# Single-residue swaps in a nanobody against a LysR family regulator

The target was a LysR family transcriptional regulator from Dehalococcoidia.

Target sequence: MESRKKKTGKVVKAGAEKRSRVKYRAQGKVWMEKEGEVYMGWGRVELLERIGIYGSIAAAARSMNMSYRNAWLEVDEMNRLAPTPLVEKETGGVGGGNARLTAEGQGIIEEYNELTRKFHEFLKRFA

Starting nanobody, numbered sequentially along the chain: QVQLQESGGGLVQAGGSLRLSCAASGNSISDYAVGWYRQAPGKEREFVAGILDGITNYADSVKGRFTISRDNAKNTVYLQMNSLKPEDTAVYYCAARKIGSGNMYWGQGTQVTVSS

The two are predicted to dock like this:
């Protein structure tokens, strides 16, 4: 029984019938950990990117259909794990609406997205 | 890769209005999240307004006075600035980011000076 899914090292056809018209595509996900805890991944990086554009955790959460509470908890957890806060709340109000991406926050966005780019380039070698 | 050019800055009296334009080339601006930022002398660059997929947000200091909008046919994002105050004096930058790419593309900036 041949597998219907693009998985695993099953024997592939060889010889005169070439497989050049159909290519299998490897897929994967990558994330960064700090001492065994998940630090940065695809969902968190998108949240940071949207905070940077909207200047607000609440607006960022709405834009990705995430609850405000979950977005707030994700930011708090990232800030705890980061060497310096990734997101700072702006002073001068009740504090729930305004936020800014710090230099560390912009840096980790760039670092994670570069990691992802390299990871996907590596995966192309298995197609 | 998108290239951004701001225009519309200048000198204006307090209470006046200006409209800034951020013209994009190289790519459609509709593929990007776009923000306006400003930097006053001796201060850090700060968020002013942002727009993505028709959703907007504003810094508290400009809410009710500034409006960000997008015209995809002209490949341009605007910042309408009303009821200007001396505190709004800064270089204004537009910036664009395609979500998931990591890079932020910046314009060169346009000076806004609000005299009392």
């Amino acid at each position: 029984m041949e597998s219907r899914k693009k998985k695993t090292g099953k024997v592939v056809k060889a010889g005169a019938e070439k497989r050049s018209r159909v290519k299998y595509r490897a897929q994967g996900k990558v994330w960064m950990e700090k001492e065994g805890e998940v630090y940065m991944g695809w969902g968190r990086v998108e949240l940071l990117e949207r905070i940077g554009i909207y200047g607000s955790i609440a607006a960022a959460a709405r834009s990705m259909n995430m609850s405000y509470r979950n977005a707030w908890l994700e930011v708090d957890e990232m800030n705890r794990l980061a060497p310096t806060p990734l997101v700072e709340k702006e002073t001068g109000g009740v504090g729930g609406g305004n936020a800014r991406l710090t230099a560390e926050g912009q840096g980790i966005i760039e670092e994670y997205n570069e990691l992802t780019r390299k990871f996907h380039e590596f995966l192309k070698r298995f197609a | 890769q998108v290239q951004l050019q701001e225009s519309g800055g200048g000198l204006v009296q307090a209470g006046g209005s200006l409209r800034l334009s951020c013209a994009a080339s190289g790519n459609s601006i509709s593929d990007y999240a776009v923000g306006w930022y400003r930097q006053a002398p001796g201060k850090e660059r700060e968020f002013v307004a942002g727009i993505l997929d028709g959703i907007t947000n504003y810094a508290d200091s400009v809410k009710g006075r500034f409006t960000i909008s997008r015209d995809n046919a002209k490949n341009t994002v605007y910042l309408q600035m009303n009821s200007l105050k001396p505190e709004d004096t800064a270089v204004y930058y537009c910036a664009a980011r395609k979500i998931g790419s990591g890079n932020m593309y910046w314009g060169q900036g346009t000076q806004v000076t609000v005299s009392s």

All structures were modeled, and every effect on binding is a prediction rather than a measurement.

## G100→H

The candidate carrying G100→H, in CDR3, was predicted to outperform the starting design by a wide margin. The glycine had offered only a backbone hydrogen bond to target E49. Histidine kept that bond, and its side chain lay against target W42 and E46 and hydrogen-bonded to both. The gain probably came from filling unused space with a ring that can be both a flat contact surface and a polar partner. The swap was carried forward.

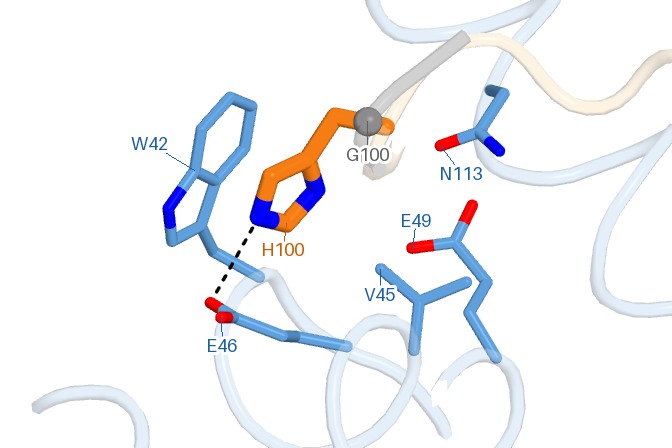
G100→H beside target W42, V45, E46, E49 and N113, with the old residue in gray, the new side chain in orange and the target's residues in blue. Here and below, any dashes link polar atoms that lie close in one sampled model; the text follows the consensus of the predictions, so the two can differ.

## M104→Q

For M104→Q, also in CDR3, the computed call was better than the best design so far. Both side chains only grazed target Q106. Elsewhere, binder F47 lost contact with target I53, and binder R97 with target E49. These changes did not explain the improvement, although a polar amide may suit a peripheral site better than methionine does. The swap was kept.

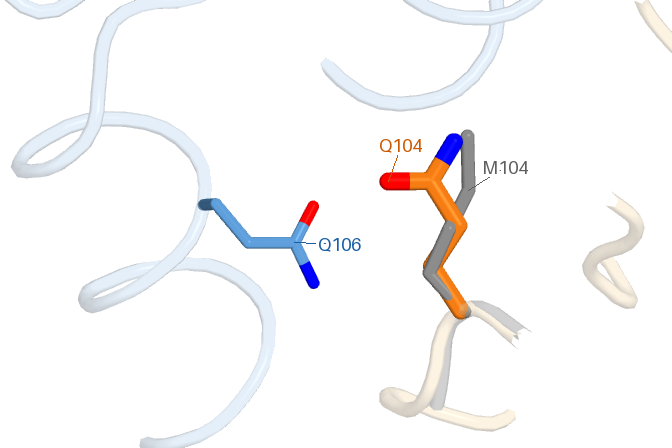
M104→Q with target Q106.

## A33→G

With A33→G in CDR1, the binder was expected to bind more strongly than the best design so far. The alanine had rested against target I53, whereas glycine only brushed it. Binder R97 regained its contact with target E49, and binder I99 lost one with target I53. Removing the methyl group may have relieved crowding and let the helix bearing target I53 settle more comfortably. This swap joined the previous two.

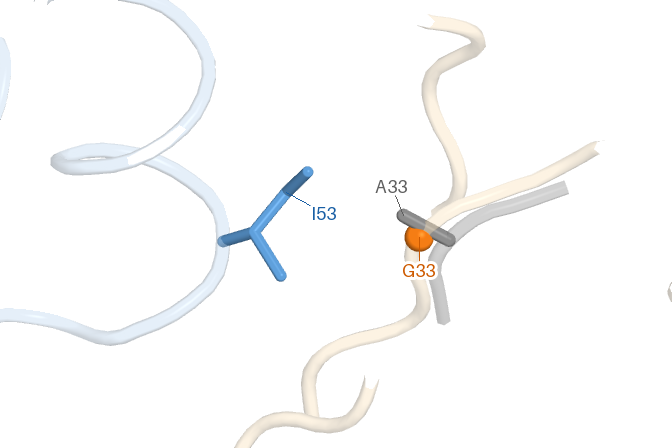
A33→G with target I53.

## I51→Y

The modeled interaction between the target and the I51→Y candidate was about as good as that of the best design so far. In CDR2, the isoleucine had made only marginal contact with target I53, and tyrosine was similarly remote from target I53 and Y54. The larger ring apparently had nothing to engage, and I51 was retained.

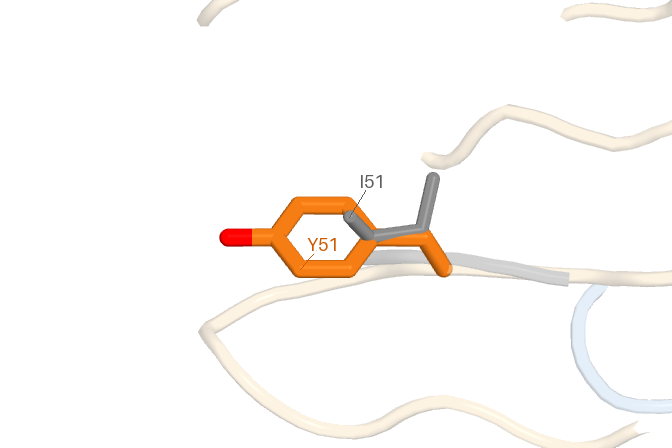
I51→Y, with no target residue near enough to be drawn.

## S101→E

The candidate carrying S101→E, in CDR3, was predicted to roughly match the best design so far. Serine and glutamate both sat at the fringe of target E49 and N113. The added charge found no partner, and it presumably stayed far enough from the acidic target E49 to avoid a penalty. The swap was not kept.

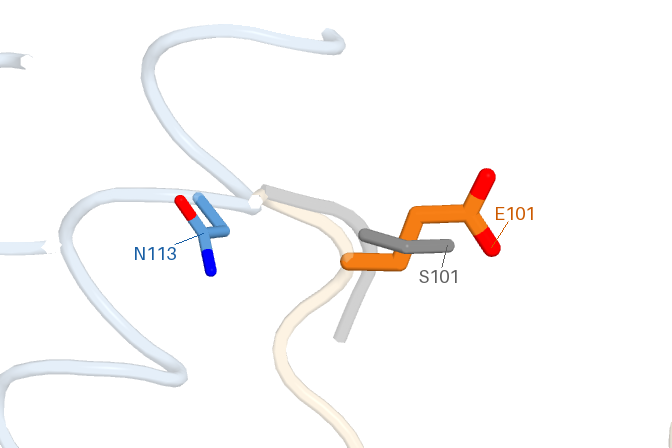
S101→E with target N113.

## N57→F

For N57→F, in CDR2, the predicted verdict was worse than the best design so far. The asparagine had hydrogen-bonded to the backbone of target Y54 while lying against that residue and target A59. Phenylalanine kept both surface contacts and added target S56, but it could not form the hydrogen bond. The extra surface probably failed to make up for leaving a backbone polar group without its partner. N57 stayed.

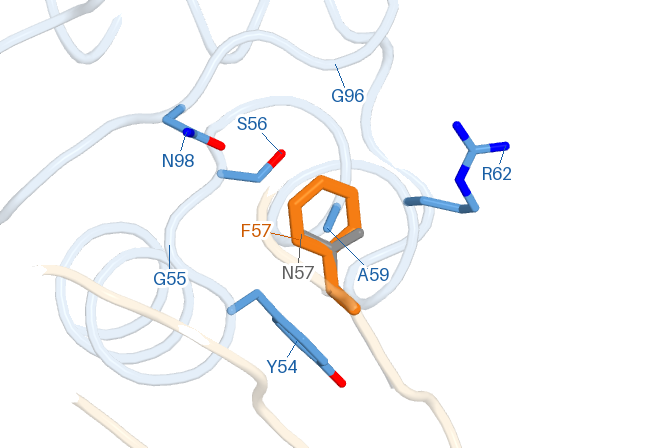
N57→F among target Y54, G55, S56, A59, R62, G96 and N98.

## L52→Y

With L52→Y in CDR2, the binder was expected to bind about as strongly as the best design so far. The leucine had leaned on target I53 and made a backbone hydrogen bond to target Y54. Tyrosine preserved both interactions and extended its contact to target R50 and Y54. The site evidently had room for a ring, but the broader contact brought no clear advantage, so L52 remained.

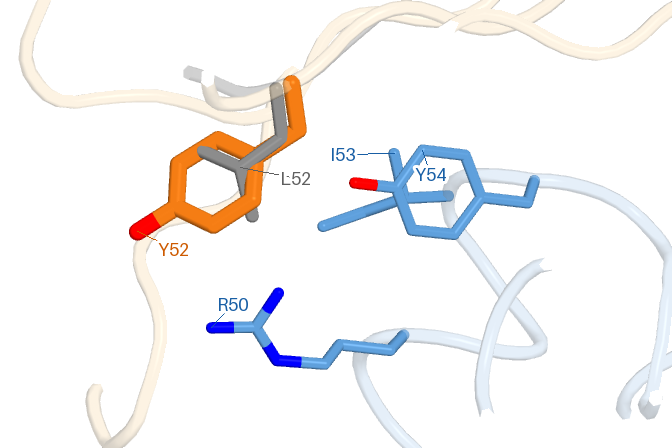
L52→Y with target R50, I53 and Y54.

## I99→E

The predicted interaction between the target and the I99→E candidate suffered severely relative to the best design so far. In CDR3, the isoleucine had nestled against target E46 and E49. The candidate could not be placed reliably on the target, so its contacts were unknown. A likely cause was that a nonpolar side chain, able to cover the hydrocarbon stems of those two glutamates, had given way to a negative charge that would repel them. The swap was discarded.

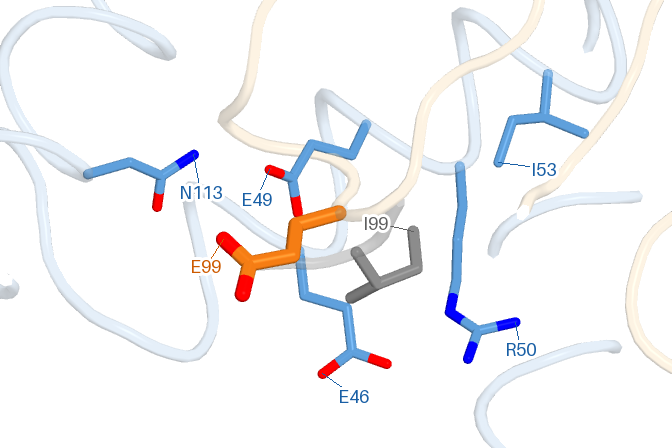
I99→E, laid onto the earlier design's pose, with target E46, E49, R50, I53 and N113.

## V34→F

The candidate carrying V34→F, in CDR1, came out level with the best design so far in predicted binding. Valine and phenylalanine each had only a glancing approach to target I53. This position usually points into a nanobody's core, which could explain why the added bulk never reached the interface. V34 was retained.

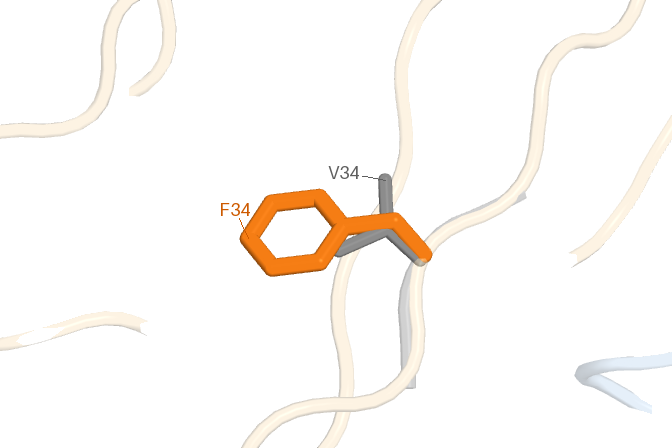
V34→F, with no target residue within drawing range.

## R97→K

For R97→K, in CDR3, the computed call was no clear difference from the best design so far. The arginine had contacted target E49 and I53 and hydrogen-bonded to target Q106. Lysine gave up the latter two interactions but stayed against target E49 and formed a salt bridge with it. Binder D53 also gained a salt bridge with target R50, and the backbone of binder S101 a hydrogen bond to target N113. Gains and losses may have offset each other, and R97 stayed.

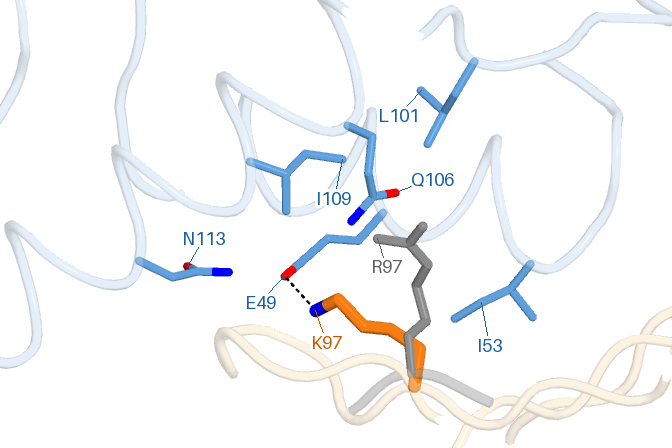
R97→K among target E49, I53, L101, Q106, I109 and N113.

## G33→V

With G33→V in CDR1, the binder was expected to bind far less strongly than the best design so far. Valine pressed against target I53, which glycine had only skimmed, but several other interactions disappeared. Framework residue Y37 of the binder lost its hydrogen bond to the backbone of target G52, binder F47 lost target G55, and binder R97 lost target I53. The branched side chain probably acted as a wedge between the two surfaces, consistent with the earlier gain from removing alanine's methyl group. G33 was kept.

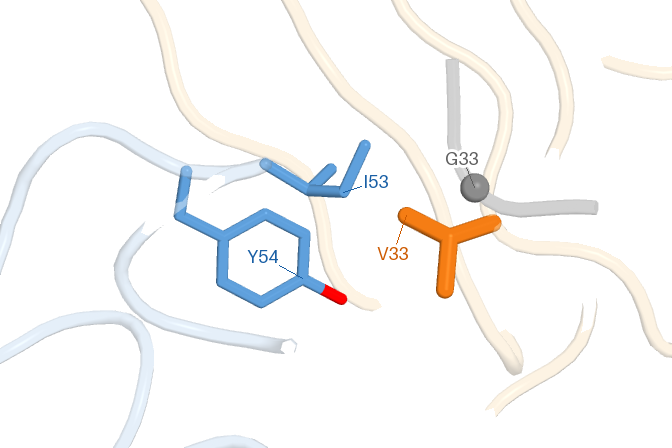
G33→V with target I53 and Y54.

## R97→V

The modeled interaction between the target and the R97→V candidate was essentially unaffected, compared with the best design so far. Valine touched target I53 but gave up arginine's contact with target E49 and its hydrogen bond to target Q106. Binder L52 gained a contact with target R50. Since arginine, lysine and valine performed alike, neither the positive charge nor that hydrogen bond appeared essential at this CDR3 position. The swap was not adopted.

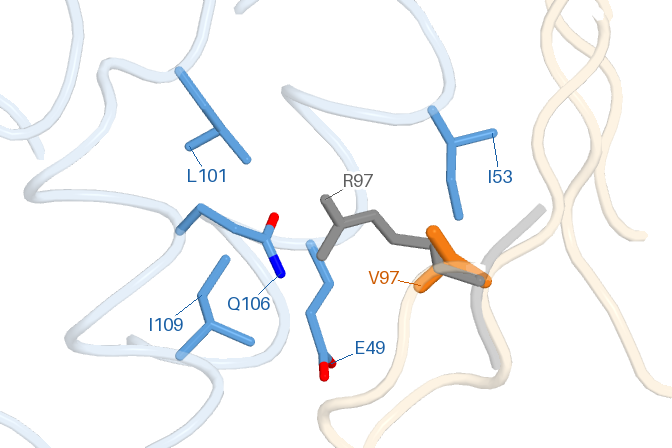
R97→V among target E49, I53, L101, Q106 and I109.

## G33→F

The candidate carrying G33→F, in CDR1, was predicted to fall far short of the best design so far. Where glycine had left space, the ring bore against target I53, and the binder shifted on the target. Binder Y37 lost its hydrogen bond to the backbone of target G52, and binder F47 lost target Y54 and G55. A new salt bridge from binder D53 to target R50 and a hydrogen bond from binder N57 to the backbone of target I53 did not compensate. As with valine, bulk here seemed to pry the framework away from the target, and G33 remained.

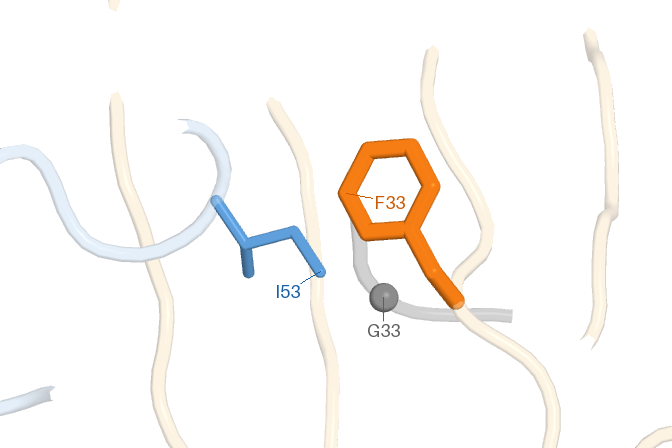
G33→F with target I53.

## V34→Y

For V34→Y, in CDR1, the predicted verdict was about the same as the best design so far. Like valine and phenylalanine, tyrosine scarcely reached target I53. Neither ring nor hydroxyl added an interaction, again suggesting that this side chain had little role in binding. The swap was not kept.

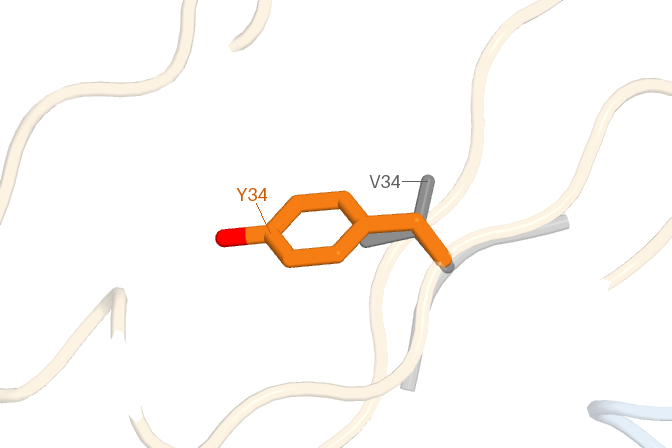
V34→Y, with no target residue close enough to appear.

## I55→L

With I55→L in CDR2, the binder was expected to hold the target about as well as the best design so far. Both residues lay against target Y54 and S63. They share size and nonpolar character, and the site appeared indifferent to where the side chain branched. I55 was retained.

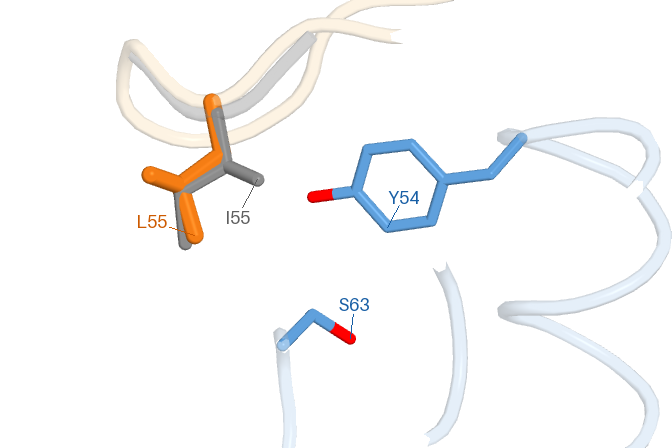
I55→L with target Y54 and S63.

## L52→V

The predicted interaction between the target and the L52→V candidate suffered relative to the best design so far. Valine kept this CDR2 position's contact with target I53 and its backbone hydrogen bond to target Y54, and it also rested against that tyrosine. Binder D53 gained a salt bridge with target R50, and binder I55 a backbone hydrogen bond to target Y54. The contacts therefore did not explain the decline. Because leucine and tyrosine were both acceptable, valine may have been too short, or its branching next to the backbone may have strained the loop. L52 stayed.

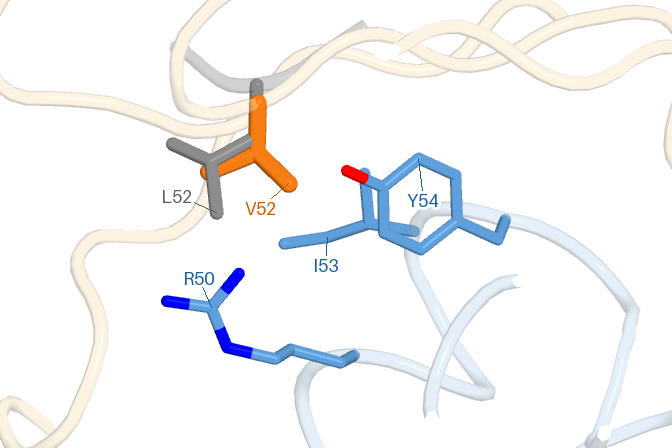
L52→V with target R50, I53 and Y54.

## The final design

The best design overall combined G100→H, M104→Q and A33→G. It was predicted to bind far better than the starting nanobody, with a confidently modeled interface.

Final sequence: QVQLQESGGGLVQAGGSLRLSCAASGNSISDYGVGWYRQAPGKEREFVAGILDGITNYADSVKGRFTISRDNAKNTVYLQMNSLKPEDTAVYYCAARKIHSGNQYWGQGTQVTVSS

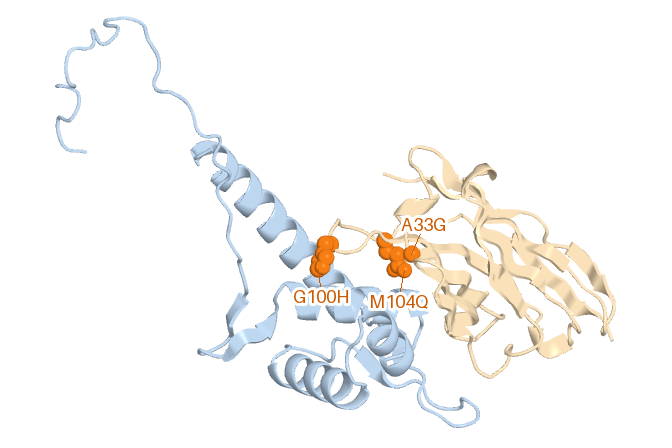
The whole final complex, with the target in pale blue, the binder in pale orange and the side chains that differ from the start as orange spheres.

## What the predictions favor against this target

The modeled interface rested on two neighboring patches. At target W42, E46 and E49, the predictions favored histidine at binder position 100, supplying both ring contact and hydrogen bonds. Beside it, they favored the nonpolar isoleucine at position 99 and strongly disfavored glutamate.

Around target G52, I53, Y54 and G55, they favored a close fit with hydrogen bonds to the target's backbone, made by binder Y37, L52 and N57. Position 33 did best as glycine, with valine and phenylalanine costing the framework contacts of binder Y37 and F47, two residues that were never themselves varied. Position 57 preferred a hydrogen-bonding amide to a phenyl ring, position 52 accepted leucine or tyrosine but fared worse with valine, and position 55 took isoleucine or leucine equally well.

At the edge, glutamine was favored over methionine at binder position 104 for unclear reasons, while positions 34, 51, 97 and 101 tolerated the swaps tried without benefit. Extra contacts alone did not bring better predicted binding. The changes to avoid were bulk facing target I53 from position 33, negative charge at position 99, a short branched side chain at position 52, and loss of the hydrogen bond from position 57.